How does a small protein hold on to a surface that is part exposed strand, part helix? The strand offers backbone hydrogen bonds, indifferent to sequence, while the side chains around it mix greasy patches with polar and charged groups. That was the problem posed by our target, a STAS domain-containing protein from Aeromicrobium.

The target sequence: MQTDFQFSCDPPLAQVRIFGELDPSTTAHLADVLECLATRGCTRVEVDVEEVTYVDESNLRVLRDEQLRLRARGGDLEVVGDSDYHRVVARRAGCADLFPSSLAEDAEPWEGVGS

The starting binder, a minibinder of 72 residues: GKKTFTLEKTDEDGNVVTATAEFEKPDEGDEGYTYSETFTLSLPPGSNPSSLLARYIKEFQSSFDAIRAALQ

Backbone model:
């Protein structure tokens, strides 16, 4: 399946929409897109995953790493358009807080307590 | 009016970067113009990672910067 990244830059804002599958072959490409946005001066990034039909842990970690980097500089990366599938994979990858709105609705905030 | 500029490049693995810059100045008013740039990166199934895609994106952004300077 082909993977597309559509993104726009209006510094400091950026919007990214991803279509298709995010697997290990796309990890470097996703990181490149995010780096280009940061170099362009975009510090607040919205990533829409509504059209993502498969996502692996490595791509979720790329998103989380960039979110942490932007937050350290006063910005943010927000993921929107997530489904139950995306949230399950994120929990297994240790990236559940990429989707805070789903945490507020579906999961107790203490999901990792006792482990 | 509206002016649109599109640039595209394909690497040797078939990955495509397409970029569009749009400039629009209202017919009336002294608001100035609006500007947007949009990119699409299309990856064939199983495409190899490539550092060239980031370079292409940056080259297109530099080209758009030059066009913006010439239009101002």

Nothing here was made or tested at the bench, so every structure and binding effect is a prediction.

In the starting model, the binder's third strand paired with the target's strand along Thr3, Phe5, Phe7 and Cys9. The binder's helix lay against the target helix carrying His29, Asp32, Cys36 and Arg40. A script chose the edits, each time modifying the best design so far.

## Trial 1: Position 41

We begin with L41V, which made predicted binding much weaker. The binder's Leu41 sat in the pairing strand, hydrogen-bonded through its backbone to target Phe5 and packed against it. With valine, no reliable bound arrangement emerged, so there were no new contacts to explain the loss.

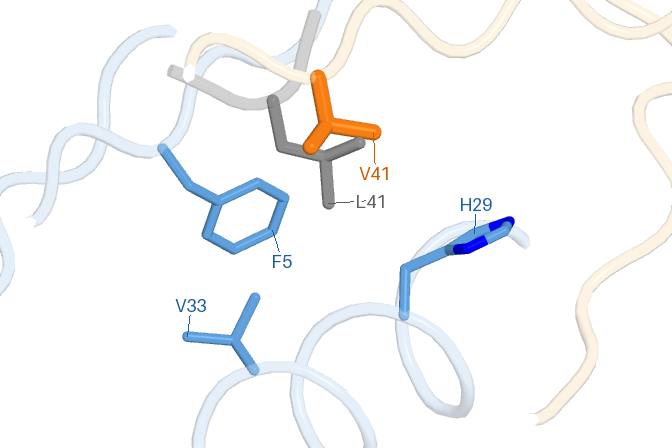
L41V near target Phe5, His29 and Val33, with the old side chain gray, the new one orange and target residues blue. Only one of the repeated predictions is pictured each time, with dashes for its possible hydrogen bonds; only those that persist from model to model count as bonds in the text.

## Trial 2: Position 61

Q61N was computed to be strongly unfavorable. Gln61, on the binder's helix, had rested against target Arg40. Asparagine keeps the amide but is a carbon shorter, so perhaps reach mattered, although the variant could not be placed on the target with confidence.

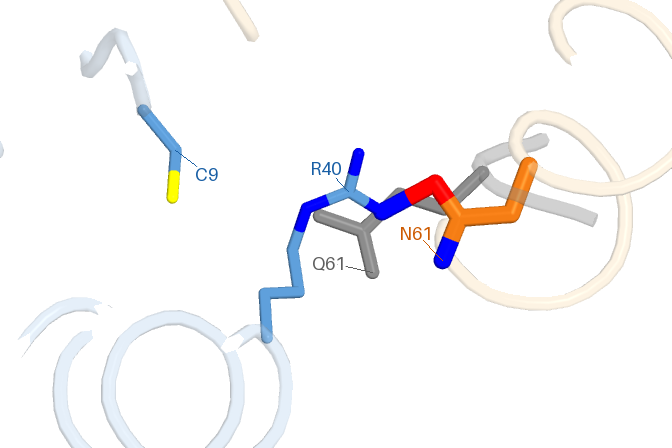
Q61N beside target Cys9 and Arg40.

## Trial 3: Positions 37 and 45

E37Y/P45D was predicted to impair binding severely. The binder's Glu37 had paired with target Cys9 and formed a salt bridge with Arg40, while its loop residue Pro45 lay on target Met1 and Gln2. One edit removed a complementary charge and the other replaced a rigid ring with an acid. The pose became uncertain, and either could have been responsible.

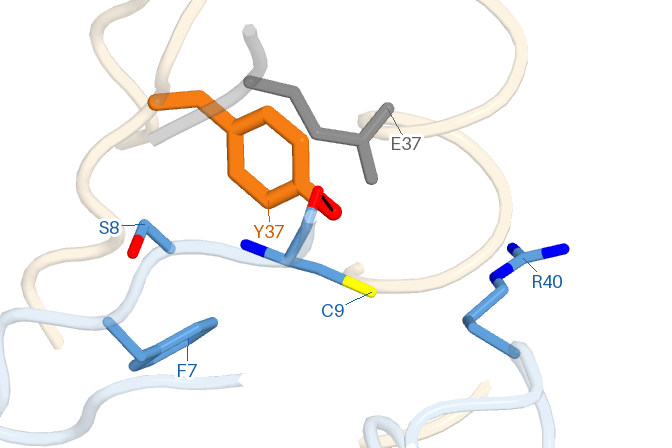
E37Y with target Phe7, Ser8, Cys9 and Arg40.

## Trial 4: Positions 38, 41 and 54

T38L/L41W/A54R was expected to be a far weaker binder. On the binder's strand, Leu38 picked up target Gln6, and Trp41 reached beyond target Phe5 to His29, Asp32 and Val33. On its helix, however, Arg54 gave up alanine's packing on target Asp32, and the salt bridge from binder Asp65 to target Arg40 disappeared. The added bulk may have shifted the helices against each other.

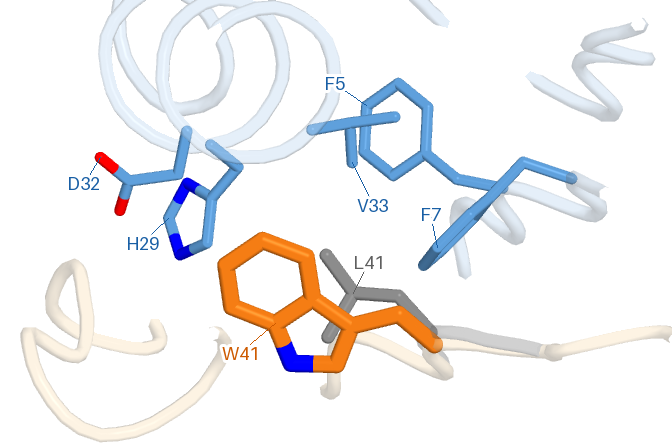
L41W among target Phe5, Phe7, His29, Asp32 and Val33.

## Trial 5: Positions 41 and 51

With L41V/S51E, predicted binding was again much weaker. The binder's loop residue Ser51 had only grazed target Asp32, where a glutamate might be repelled. But no dependable pose was found, and L41V had done the same alone, so we learned little about the glutamate.

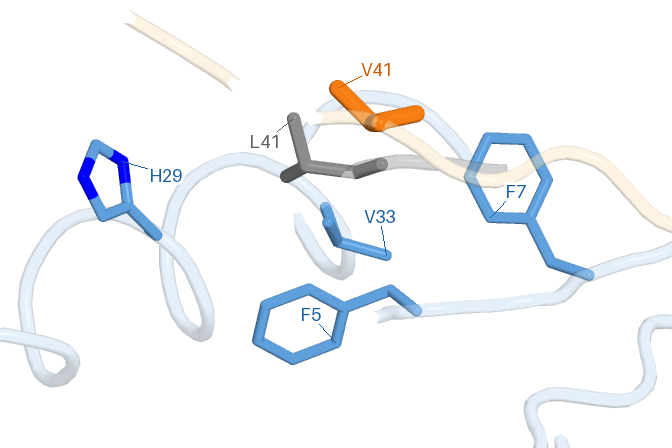
L41V amid target Phe5, Phe7, His29 and Val33.

## Trial 6: Position 61

Q61M was predicted to improve binding. Where glutamine had packed only on target Arg40, methionine also reached Cys36 and made a backbone hydrogen bond to Arg40. Binder Phe39 gained target Cys9 as well. A long, flexible, nonpolar chain plausibly suited the cysteine and the arginine's hydrocarbon stem. This became the best design so far.

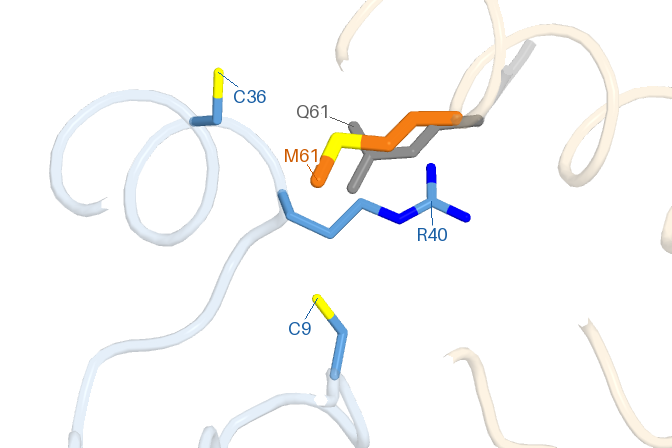
Q61M with target Cys9, Cys36 and Arg40.

## Trial 7: Positions 41 and 64

L41R/F64I was predicted to be highly deleterious. The binder's Leu41 had packed on target Phe5, whereas its helix residue Phe64 merely brushed target Arg40. Burying a charge beside Phe5 would probably be costly, but with two edits and no trustworthy pose, that remained an inference.

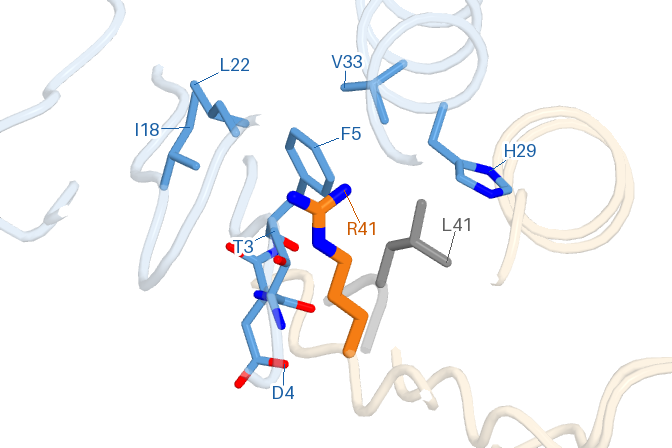
L41R, laid onto the earlier design's pose, near target Phe5, Ile18, Leu22, His29 and Val33.

## Trial 8: Positions 41, 50 and 61

L41V/S50P/M61F left predicted binding about the same. The binder's Val41 now held both the backbone pairing and the packing with target Phe5. In the loop, Pro50 lost serine's faint touch on target His29. Phe61 spread over target Cys9, Cys36 and Arg40 but lacked methionine's backbone hydrogen bond. Gains and losses may have cancelled, and the edits were not kept.

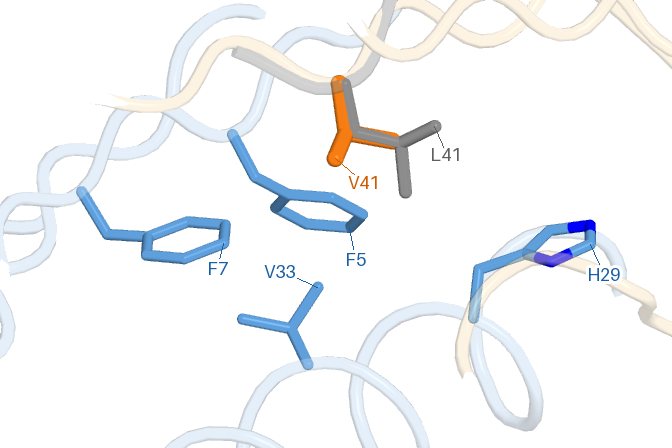
L41V facing target Phe5, Phe7, His29 and Val33.

## Trial 9: Positions 41 and 58

L41V/K58L was predicted to be neutral. Binder Val41 packed on target Phe7 as well as Phe5, and Leu58, on the binder's helix, added target Thr39 to lysine's contact with Cys36. Against that, binder Glu37 and Phe39 let go of target Cys9. The Q61M design stayed in place.

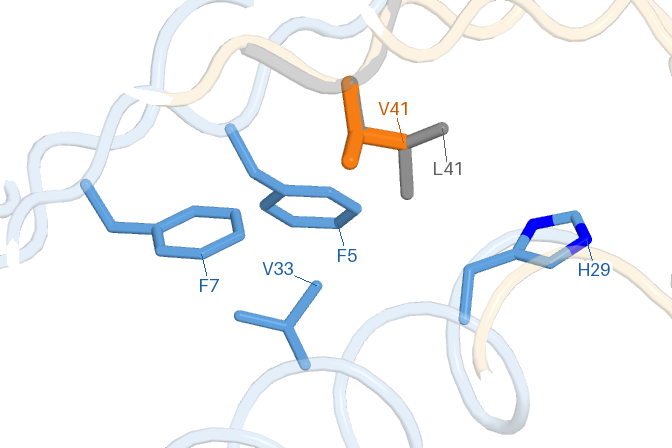
L41V and the target's Phe5, Phe7, His29 and Val33.

## Trial 10: Positions 39, 43 and 58

For F39Y/L43V/K58L, predicted binding was stronger. In the binder's strand, Tyr39 kept target Phe7 but lost Cys9, and Val43 preserved leucine's contacts with target Thr3, Phe5 and His29. Leu58 extended from target Cys36 to Thr39 and Arg40, while binder Glu37 lost both Cys9 and its salt bridge.

Valine favors strands, and leucine spares Arg40 a positive neighbor, but no edit could take the credit alone. All three were carried forward.

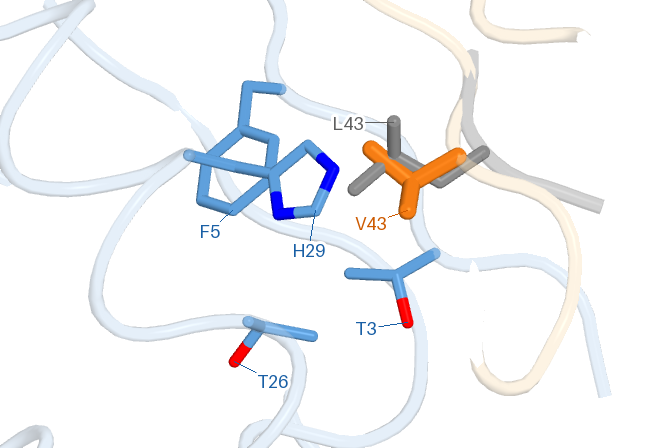
L43V beside target Thr3, Phe5, Thr26 and His29.

## Trial 11: Positions 41, 42 and 56

L41V/S42T/Y56N made no real difference to computed binding. Binder Val41 traded target His29 for Phe7. Next along the strand, Thr42 kept serine's hydrogen bond to target Asp4 and added packing on Gln2. Position 56, on the binder's helix, made no lasting target contact with either residue. None of these edits was kept.

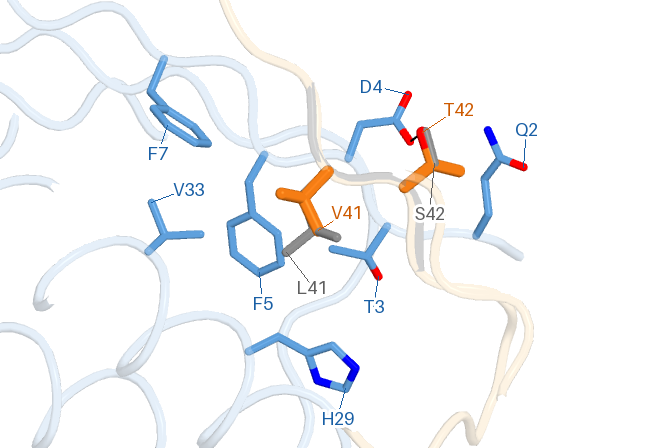
L41V/S42T with target Gln2, Asp4, Phe5, Phe7 and His29.

## Trial 12: Position 48

N48P was computed to be strongly unfavorable. The binder's loop residue Asn48 had scarcely met target His29, whereas proline formed a backbone hydrogen bond with it. Meanwhile, binder Asn15 and Leu41 lost His29, and Val43 lost target Thr3. The stiffer loop may have disturbed the neighboring packing, though these shifts did not clearly explain so large a drop.

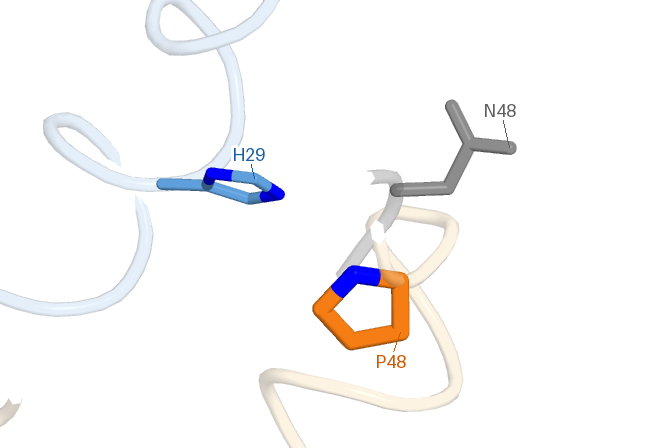
N48P next to target His29.

## Trial 13: Position 61

M61L was expected to give a weaker binder. In the best design so far, Met61 touched target Phe7 and Arg40; leucine kept only Arg40, and binder Leu58 lost target Cys36. Being nonpolar was apparently not enough, and the shorter, branched chain seemed to lack methionine's reach.

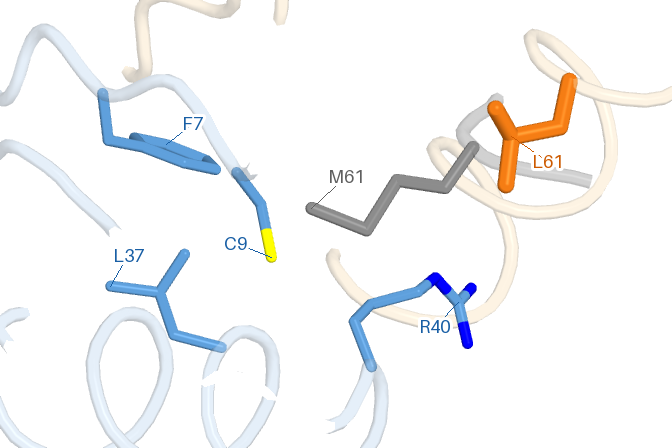
M61L near target Phe7, Cys9, Leu37 and Arg40.

## Trial 14: Positions 41 and 42

L41V/S42T was predicted to be neutral and was set aside. As before, binder Val41 exchanged target His29 for Phe7, and Thr42 added target Gln2 while keeping Asp4. Since this matched trial 11, the Y56N edit there seemed to have mattered little.

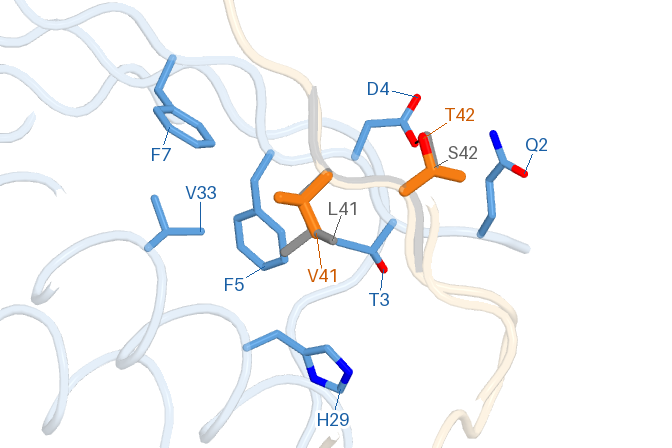
L41V/S42T along target Gln2, Asp4, Phe5, Phe7 and His29.

## Trial 15: Positions 41 and 48

L41V/N48P was predicted to be beneficial. Binder Val41 left target His29 and packed on Phe5 and Phe7. His29 in turn gained a backbone hydrogen bond with binder Pro48, a hydrogen bond with Ser47 and packing from Leu53.

Recall that proline had fared very badly with leucine at position 41. Perhaps the smaller valine left room for the loop to settle around the histidine. The pair joined the best design so far.

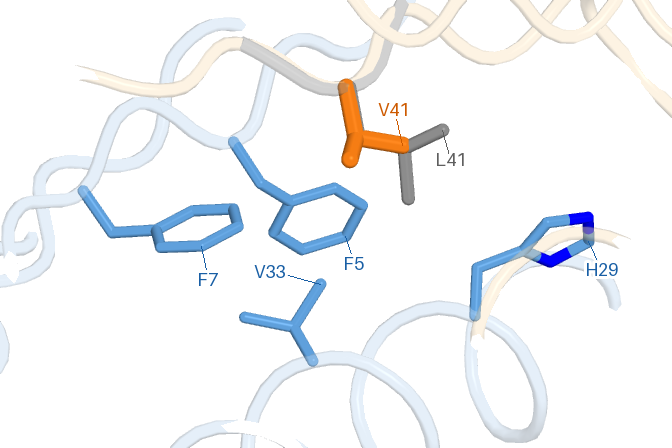
L41V shown with target Phe5, Phe7, His29 and Val33.

## Trial 16: Positions 43 and 47

V43L/S47I was predicted to impair binding greatly. Binder Leu43 added target Thr3 and Thr26 to valine's packing on Phe5 and His29. But in the loop, Ile47 could not replace serine's hydrogen bond to His29 and only skimmed target Ser25. Binder Pro48 lost its bond to His29 too, and Val41 lost target Phe7. Those losses probably outweighed the extra packing, though the edits were not separated.

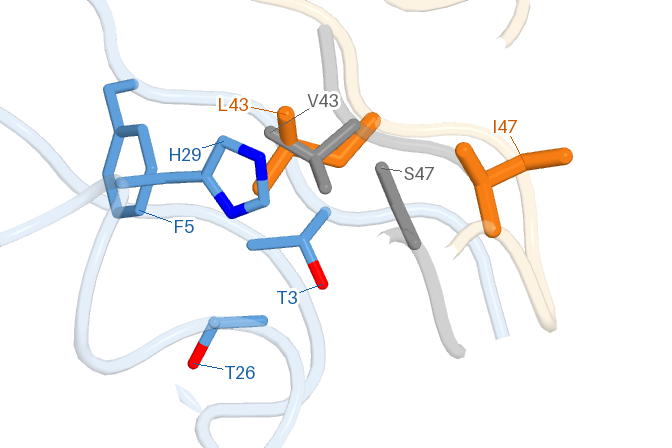
V43L among target Thr3, Phe5, Thr26 and His29.

## What the target wants

The best design overall came from trial 15 and carried F39Y/L41V/L43V/N48P/K58L/Q61M. It had a confidently modelled interface and far stronger predicted binding than the start.

Its sequence: GKKTFTLEKTDEDGNVVTATAEFEKPDEGDEGYTYSETYTVSVPPGSPPSSLLARYILEFMSSFDAIRAALQ

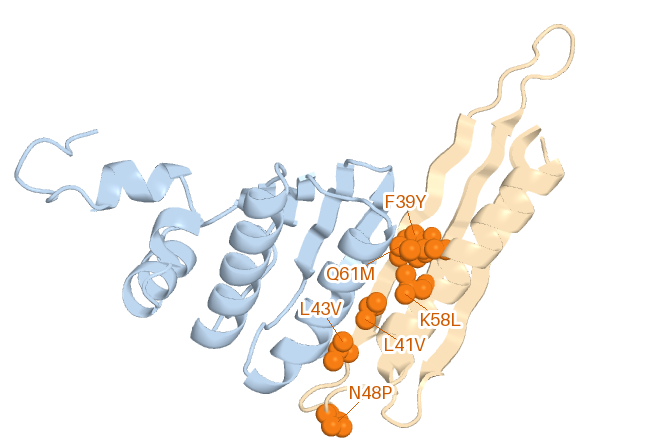
The final complex, with the target pale blue, the binder pale orange and side chains that differ from the start as orange spheres.

So what did the predictions favor? First, a binder strand paired with target Phe7, Phe5 and Thr3, with an aromatic at position 39, compact nonpolar residues at 41 and 43, and a hydroxyl at 42 for target Asp4. Second, a loop that hydrogen-bonded to target His29 through Ser47 and the backbone of Pro48, the proline paying off only alongside Val41. Third, a nonpolar helix face, with Leu53 on target His29, Ile57 and Leu58 around Cys36, and a long, flexible Met61 on Arg40, whose charge was met by binder Asp65.

The predictions disfavored shorter side chains at binder position 61 and, less certainly because other edits came along, tryptophan or arginine at 41 and a nonpolar residue at 47. They also warned against judging an edit out of context: valine at 41 accompanied large losses, no change and a gain, depending on the rest of the binder.